Reshaping a minibinder for a Caenorhabditis F-box associated protein

The starting design is a 64-residue minibinder that lays two helices across the strands and loops of its target, an F-box associated domain-containing protein from Caenorhabditis.

Target sequence: MHTENQLGMTRPKKKNLPKSVPTNPGRIMLLEEVANFSLCEKFATSMCSDNGKQLVTEACGGIDHRLRIQLHSNKFCSLVLHRVNSDEKFSLFLMAHRKLPENKFLVSSLKINGIHAIYEMEVDGSKGKINAYLQNEEDLKNAMKYMISHMTRVFTKNVCINISNVSNNFKKKVMKMVRSKQLNVHCYGDHQEKQVAFTKIPGFRAYPRMVIKNPIISSDQLKAFFDEWNVGVINKEYVRFENMEDVDLDRMLEGLEVSNPLKIMFVEQAMVKRESGEMALVEYNKLSKEVRLMGYPITVPPGCVGDFGV

Starting binder: SKELKELIEKQDKKLDKSLKEYQDYIFDGGNDEEKADELEDRFIKDLDVAWKLIEEAEKEEKKK

Co-folded model of the target and the binder:
């Protein structure tokens, strides 16, 4: 249950926030207290009331969080929130399972967009987790949709997405929500059951970091990708094409500014300079069958689990 | 049936164990993506079995 508790303050609108008015000392102390909560405590606070949601949203302002959305089954979703360059972490596990209550454990219920879930919570220092049990796949999908919306409103618009072993229709619905919420997709992993033309992969041109596990890509299309990257039509910080056979890297890089070519055993690589002056390392590994484009200098990835780069 | 209910309870305990193994690995600093995926897949398989048992129990109830 939540309570609308207006302490004389205007509820902020993201577009039309009023010019700041001095906040009373009690609210400043509350914000400082919430800022020191673990991510799990912040999440729980944000779920309890509209005021708690607003407090956590404000306390998280300016903090670089990332959300990993992992969907590898129609019955299980993980939403992992972490702070970049920190051990702070909160994991929400949504599972379609009719868990039988046990006499020795306090079972709590939580409304997720009108759906009751039974949940278990554990906090261990800077890390926390919640297991949420939903009655069926439909309830899980609705709960996941709600939680992605909630967490991306409160904590971060920066996400990493890993999807496999689900129907194409479900994948399309998730990606439609990602686009409608204008989320910044830092990493996208996809394991498609059917091979499709890589240009039809959802969000391909928009996402800076991608792994594409089963592309259908001709030599001409791969060449076009490098040409479009070179002139700035396609902007990638990292891309990996997996299951790539018989790639002629010299042909793929024809017409680009290439330096430091290297061919050692099963690896062909070269530095490539795009027209803007930015550099990338391009590599084809014949053994792993991977074509990679990696922005240079190669930096340590942000702290999102499942960032498919370095 | 009593037999099916016992199987469901046994499977729930197996599922709790496989979930805990996956979560413990992830939270204790495990960084091997292949091992993490393997542990998750084991849990997902246990979850699928649990659902098959529940579906079987529901079929028994609907025949009444």
């Amino acid at each position: 249950m939540h309570t609308e508790n207006q302490l004389g303050m205007t509820r902020p609108k993201k577009k039309n926030l009023p010019k700041s008015v001095p906040t009373n000392p009690g609210r400043i102390m509350l914000l400082e207290e919430v800022a020191n909560f673990s991510l799990c405590e912040k999440f729980a606070t944000s779920m309890c009331s509209d005021n708690g949601k607003q407090l956590v949203t404000e306390a998280c302002g300016g903090i670089d969080h990332r959300l990993r959305i992992q969907l590898h089954s129609n019955k299980f979703c993980s939403l992992v929130l972490h702070r970049v360059n920190s051990d702070e972490k909160f994991s929400l596990f949504l599972m379609a399972h009719r868990k039988l209550p046990e006499n020795k454990f306090l079972v709590s219920s939580l409304k997720i967009n009108g759906i009751h879930a039974i949940y278990e919570m554990e906090v261990d220092g800077s890390k926390g987790k919640i297991n949420a049990y939903l009655q069926n796949e439909e309830d899980l999908k609705n709960a996941m949709k709600y939680m992605i919306s909630h967490m991306t409103r409160v904590f971060t618009k920066n996400v990493c997405i890993n999807i496999s072993n689900v129907s194409n229709n479900f994948k399309k619905k998730v990606m439609k929500m990602v686009r409608s919420k204008q989320l910044n997709v830092h990493c996208y992993g996809d394991h498609q059951e059917k091979q499709v033309a890589f240009t039809k992969i959802p969000g391909f041109r928009a996402y800076p970091r991608m792994v594409i596990k089963n592309p259908i890509i001709s030599s001409d299309q791969l060449k076009a990708f490098f040409d479009e990257w070179n002139v700035g039509v396609i902007n990638k910080e990292y891309v990996r094409f997996e299951n790539m056979e018989d790639v002629d890297l010299d042909r793929m890089l024809e017409g680009l500014e290439v330096s430091n070519p290297l061919k050692i055993m099963f690896v062909e690589q070269a530095m490539v300079k795009r027209e803007s002056g930015e550099m990338a390392l391009v590599e084809y590994n014949k053994l792993s069958k991977e074509v990679r484009l990696m922005g240079y200098p190669i930096t340590v990835p942000p702290g999102c689990v499942g960032d498919f780069g370095v | 049936s009593k037999e099916l209910k016992e199987l469901i309870e046994k499977q729930d305990k197996k599922l709790d164990k496989s979930l805990k193994e996956y979560q413990d690995y992830i939270f204790d600093g495990g960084n091997d993506e292949e091992k993490a995926d393997e542990l998750e897949d084991r849990f997902i398989k246990d979850l699928d079995v649990a659902w098959k048992l529940i579906e079987e129990a529901e079929k028994e109830e609907k025949k009444k």

On binder helix 1, L19, Q23 and F27 cover the target strands around F93, M95 and K129. On helix 2, F43, I44, L47 and W51 settle around target K75, F76 and H97. All structures and effects described here come from computation, not from experiment. Each mutant is made from, and compared with, the incumbent, the best design so far.

1. Q: Binder E58, on helix 2, forms a salt bridge with target R98. What does E58Y do?

A: The modelled interface deteriorates sharply. No reliable pose emerges, but a neutral ring plausibly cannot replace the attraction between acid and arginine.

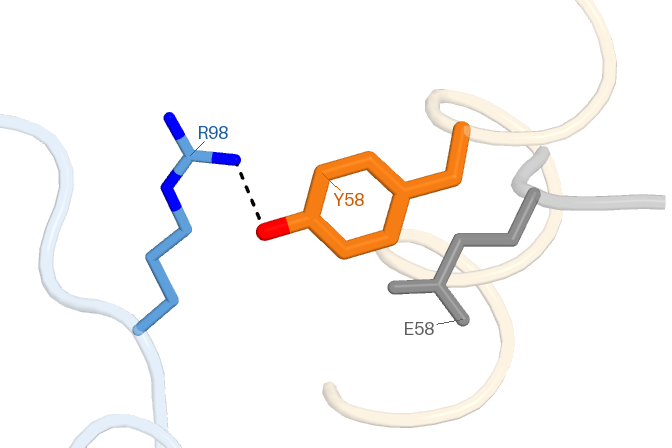
E58Y beside target R98, with the old side chain gray, the new one orange and the target blue. Only one of the repeated predictions is pictured each time, with dashes for its possible hydrogen bonds; the text follows the consensus of the predictions, so the two can differ.

2. Q: Binder F27 rests on target S91, F93 and K129, while binder I54 grazes target R98. How do F27L and I54Q fare together?

A: Predicted binding is much stronger, and this mutant becomes the incumbent. L27 lies against target K89, S91 and K129, Q54 makes only glancing contact, and binder Q23 gains a hydrogen bond to target S91. The smaller leucine may let helix 1 seat better, though neither swap can be credited alone.

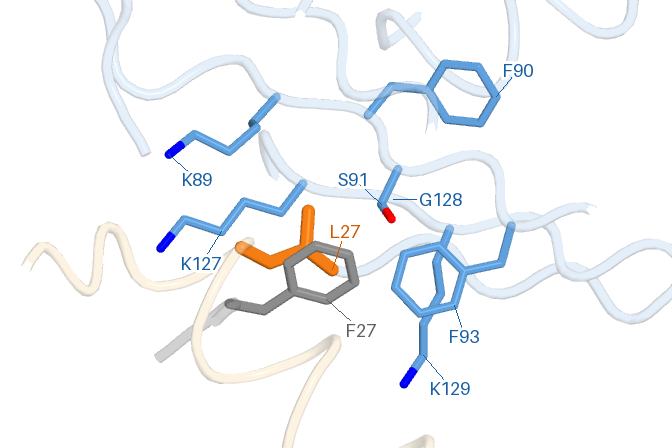
F27L among target K89, S91, F93 and K129.

3. Q: Binder Q23 hydrogen-bonds to S91 and N131 on the target's strands. What follows from Q23E?

A: The modelled interaction gets far weaker, and the binder's placement is uncertain. Glutamate has a similar shape, but probably suffers from burying a charge and losing the amide's hydrogen-bond donor.

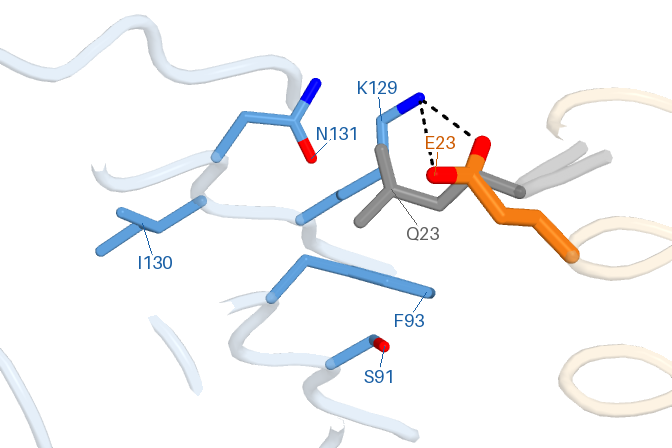
Q23E with target S91, F93, K129 and N131.

4. Q: Binder D28 makes a salt bridge to target K127, and binder D37 has no lasting partner. What about D28Y with D37F?

A: Predicted binding is much weaker. Y28 touches target K127 and hydrogen-bonds to target D124, while F37 reaches target H191. These gains may not repay the lost salt bridges, which include binder D16's to target K99.

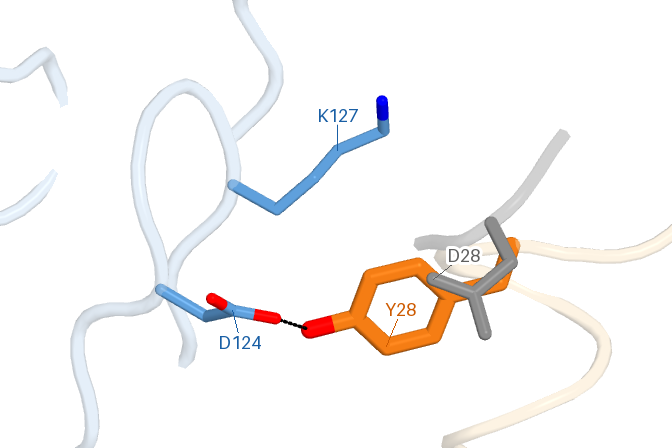
D28Y near target D124 and K127.

5. Q: Binder L47 leans on target K75 and H97, and binder E58 pairs with target R98. What happens with L47H and E58D?

A: The modelled interface deteriorates badly, leaving no trustworthy pose. A polar ring might disturb the packing, or the shorter acid might pair less well.

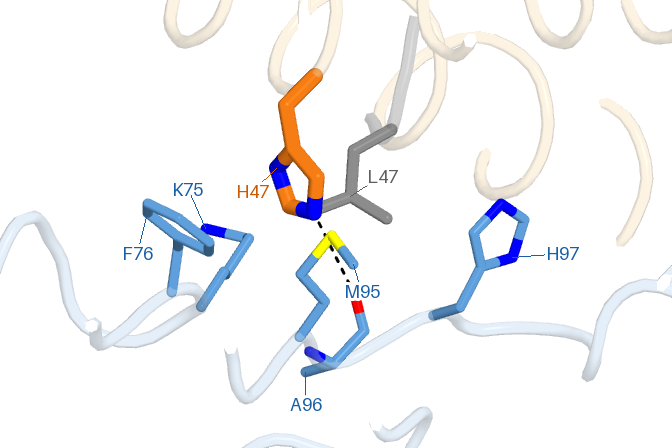
L47H amid target K75, F76, M95 and H97.

6. Q: Binder I26 touches target V80 and V310, and its backbone hydrogen-bonds to target K89. How does I26V fare?

A: The modelled interaction gets much weaker. Valine keeps the backbone bond but loses the side-chain packing, suggesting that isoleucine's extra carbon supplies useful reach.

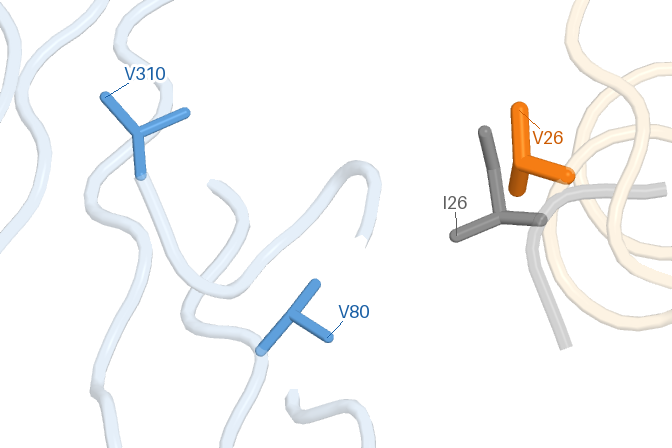
I26V beside target V80 and V310.

7. Q: Binder F43 sits against target F76 and M95. What does F43W bring?

A: Far weaker predicted binding, with no dependable placement. Tryptophan's larger ring system may not fit this hydrophobic patch.

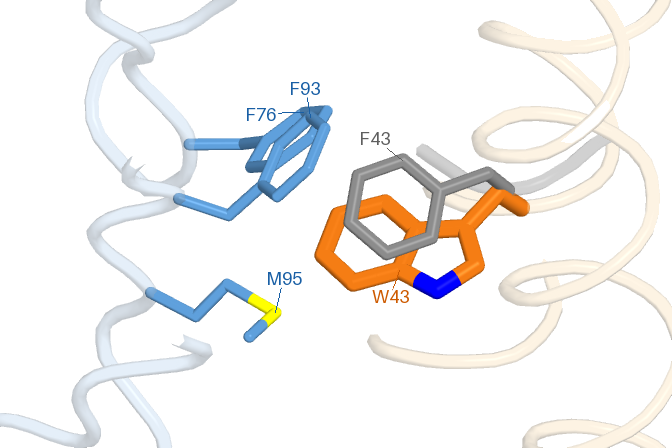
F43W with target F76, F93 and M95.

8. Q: Binder E58 pairs with R98 in a target loop. What does E58D do by itself?

A: The modelled interface deteriorates greatly, so this swap could account for mutant 5. The salt bridge survives, but binder W51 loses contact with target H97, and binder I26 with target V80. Perhaps the shorter acid holds its partner only by shifting the binder.

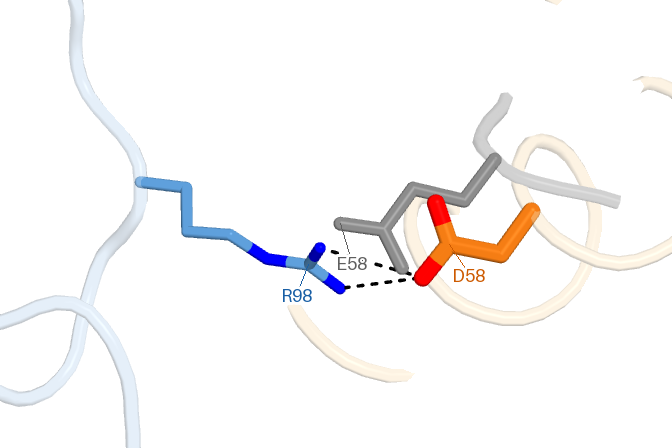
E58D next to target R98.

9. Q: Binder D24, on helix 1, forms a salt bridge with target K129. What comes of D24Y?

A: Predicted binding is essentially unchanged, and the swap is not kept. Y24 lies against target E122 and K129 and hydrogen-bonds to the former, apparently offsetting the lost charge pair.

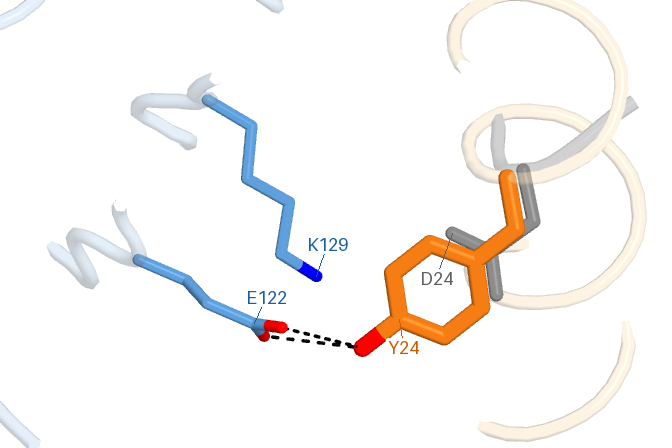
D24Y with target E122 and K129.

10. Q: Binder L15 touches target H97, and binder L27 covers target K89, S91 and K129. How do L15V and L27Y fare?

A: The modelled interaction gets far weaker. V15 keeps its partner and Y27 adds a hydrogen bond to the backbone of target G128, but binder D12 loses its bond to target H97 and binder Y22 leaves target F93. Helix 1 may sit less well, through either swap.

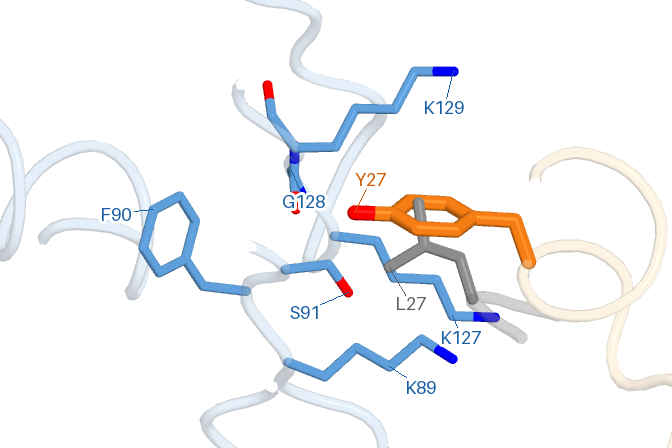
L27Y among target K89, S91, G128 and K129.

11. Q: Binder L47 rests on target K75 and H97, while binder Q54 brushes target H97 and R98. What about L47F with Q54L?

A: Predicted binding is much weaker, and the pose is unresolved. Crowding by phenylalanine is one possible cause, and loss of the polar glutamine another.

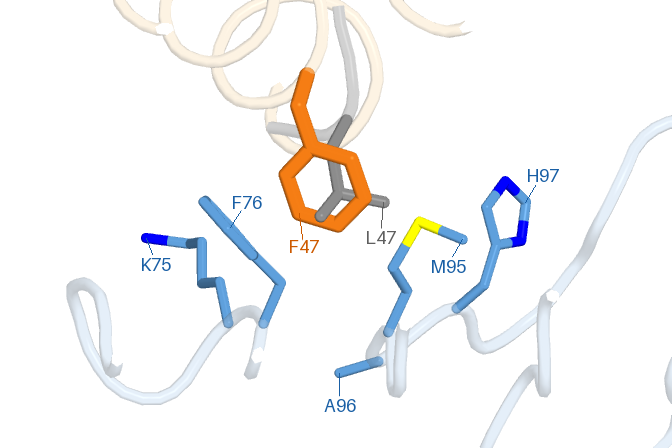
L47F amid target K75, F76, M95 and H97.

12. Q: Binder D16 makes a salt bridge to target K99. What is the effect of D16N?

A: The modelled interface deteriorates steeply. N16 finds no stable contact with the target. Since the two side chains are nearly the same size, the charge is probably what matters.

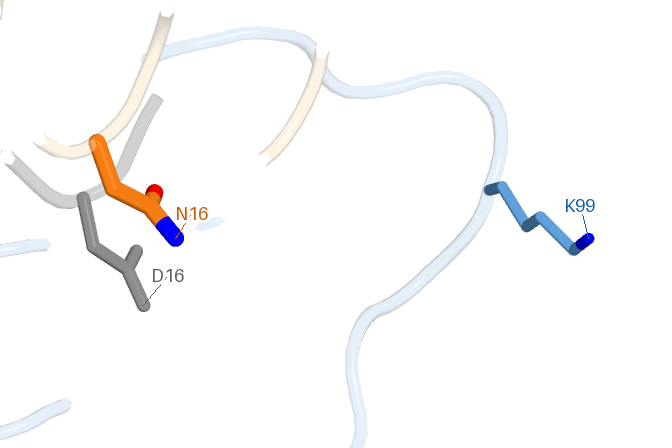
D16N beside target K99.

13. Q: Binder L27 meets target K89, S91 and K129, while G30 in the binder's loop has no regular partner. What do L27F and G30Y do?

A: The modelled interaction gets much weaker. F27 spreads onto target K127 and G128 but lacks leucine's backbone hydrogen bond to the former, and Y30 gains no lasting contact. Either bulk at 27 or the loss of a flexible glycine could be responsible.

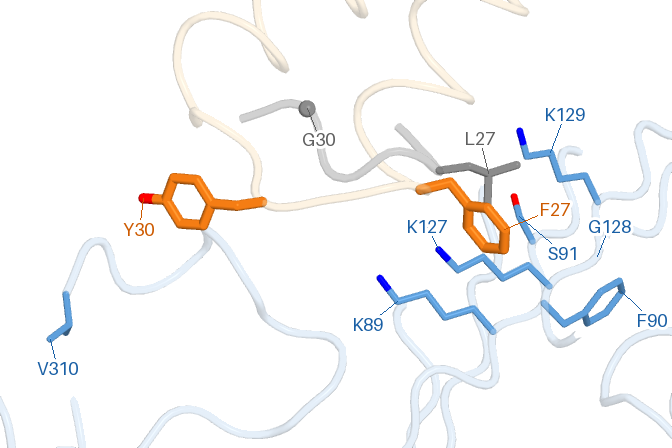
L27F and G30Y with target K89, S91, K127, G128 and K129.

14. Q: Binder Q23 bonds to target S91 and N131, and binder L27 lies on target K89, S91 and K129. How does Q23E fare with L27F?

A: Predicted binding is far weaker, and the binder cannot be placed with confidence. Q23E did this alone, so the result says little about L27F.

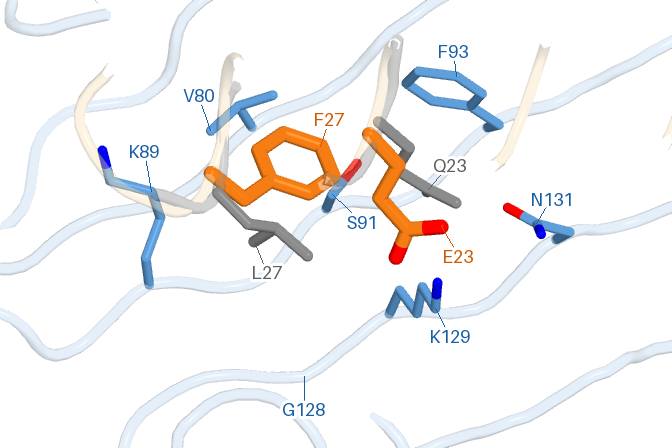
L27F and Q23E, laid onto the earlier design's pose, near target K89, S91, F93, K129 and N131.

15. Q: Binder E40, on helix 2, touches and hydrogen-bonds to target H72. What does E40R do?

A: The modelled interface improves, making this the incumbent, with F27L and I54Q retained. R40 rests on target H72 without the hydrogen bond, and binder L47 now reaches target M95. A small repacking of helix 2 may help, though the contacts do not fully explain the gain.

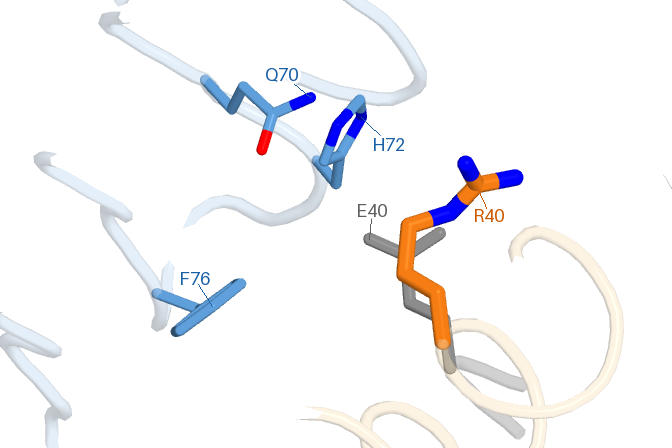
E40R with target Q70, H72 and F76.

16. Q: With R40 in the binder, its Q23 still bonds to target S91 and N131. What does Q23E do here?

A: Again the modelled interaction gets far weaker, without a credible pose. The site seems to prefer a neutral amide, despite the positive target K129 nearby.

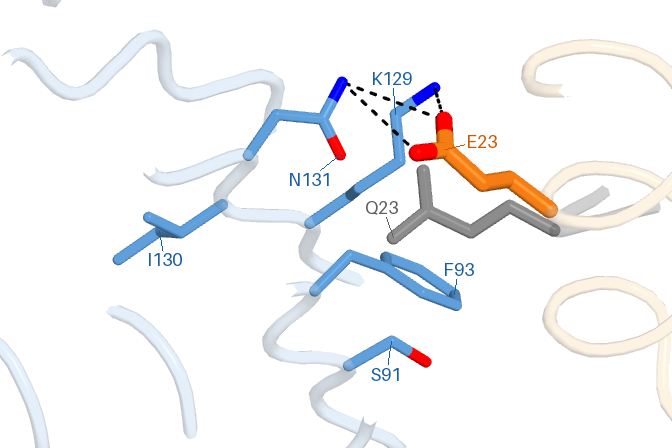
Q23E among target S91, F93, K129 and N131.

17. Q: Binder D12 hydrogen-bonds to target H97 and pairs with target K99, while binder E33 has no consistent contact. What about D12Y with E33R?

A: The modelled interface deteriorates severely. Y12 bonds to the backbone of target K99 and touches target P101, while R33 pairs with target E242 but approaches the like-charged target R240. Binder positions 12 and 16 both lose their salt bridges to target K99, a likely cost, although the swaps are not separated.

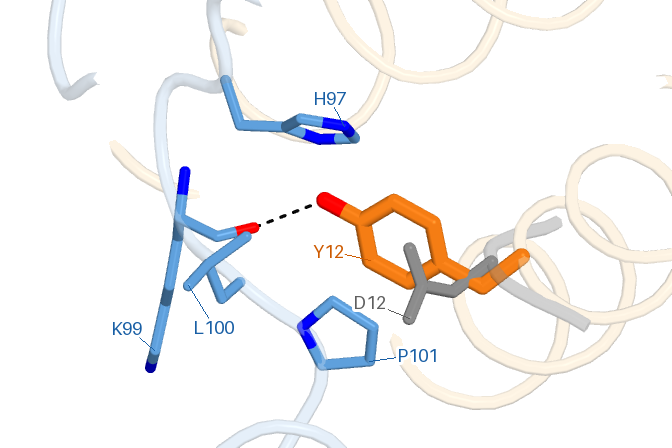
D12Y beside target H97, K99, L100 and P101.

The best design is mutant 15, carrying F27L, E40R and I54Q, and its predicted binding is much stronger than that of the start.

Final binder: SKELKELIEKQDKKLDKSLKEYQDYILDGGNDEEKADELRDRFIKDLDVAWKLQEEAEKEEKKK

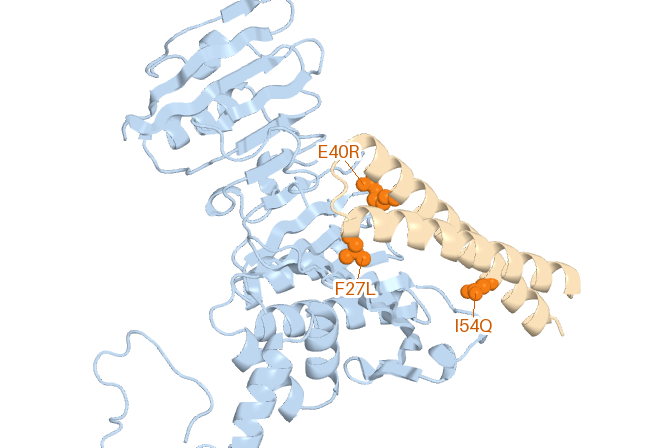
The final complex, with the target pale blue, the binder pale orange and the side chains changed by F27L, E40R and I54Q as orange spheres.

The predictions favor a closely fitted hydrophobic core, with binder L19, Y22, F43, I44 and L47 over target F76, F93 and M95, and binder W51 against the target's H97 loop. Around it, they favor a neutral amide at binder position 23, isoleucine over valine at 26, and acids facing target K99 and R98: aspartate at 16, probably also at 12, and the longer glutamate at 58. Binder L27 and Q54 are favored as a pair, arginine is preferred to glutamate at 40, and position 24 tolerates tyrosine.

The predictions argue against putting an acid at 23, enlarging 43, shortening 26 or 58, and neutralizing 16 or 58. Mutants with new aromatic residues at the rim often gain contacts, yet none of them improves the modelled interface.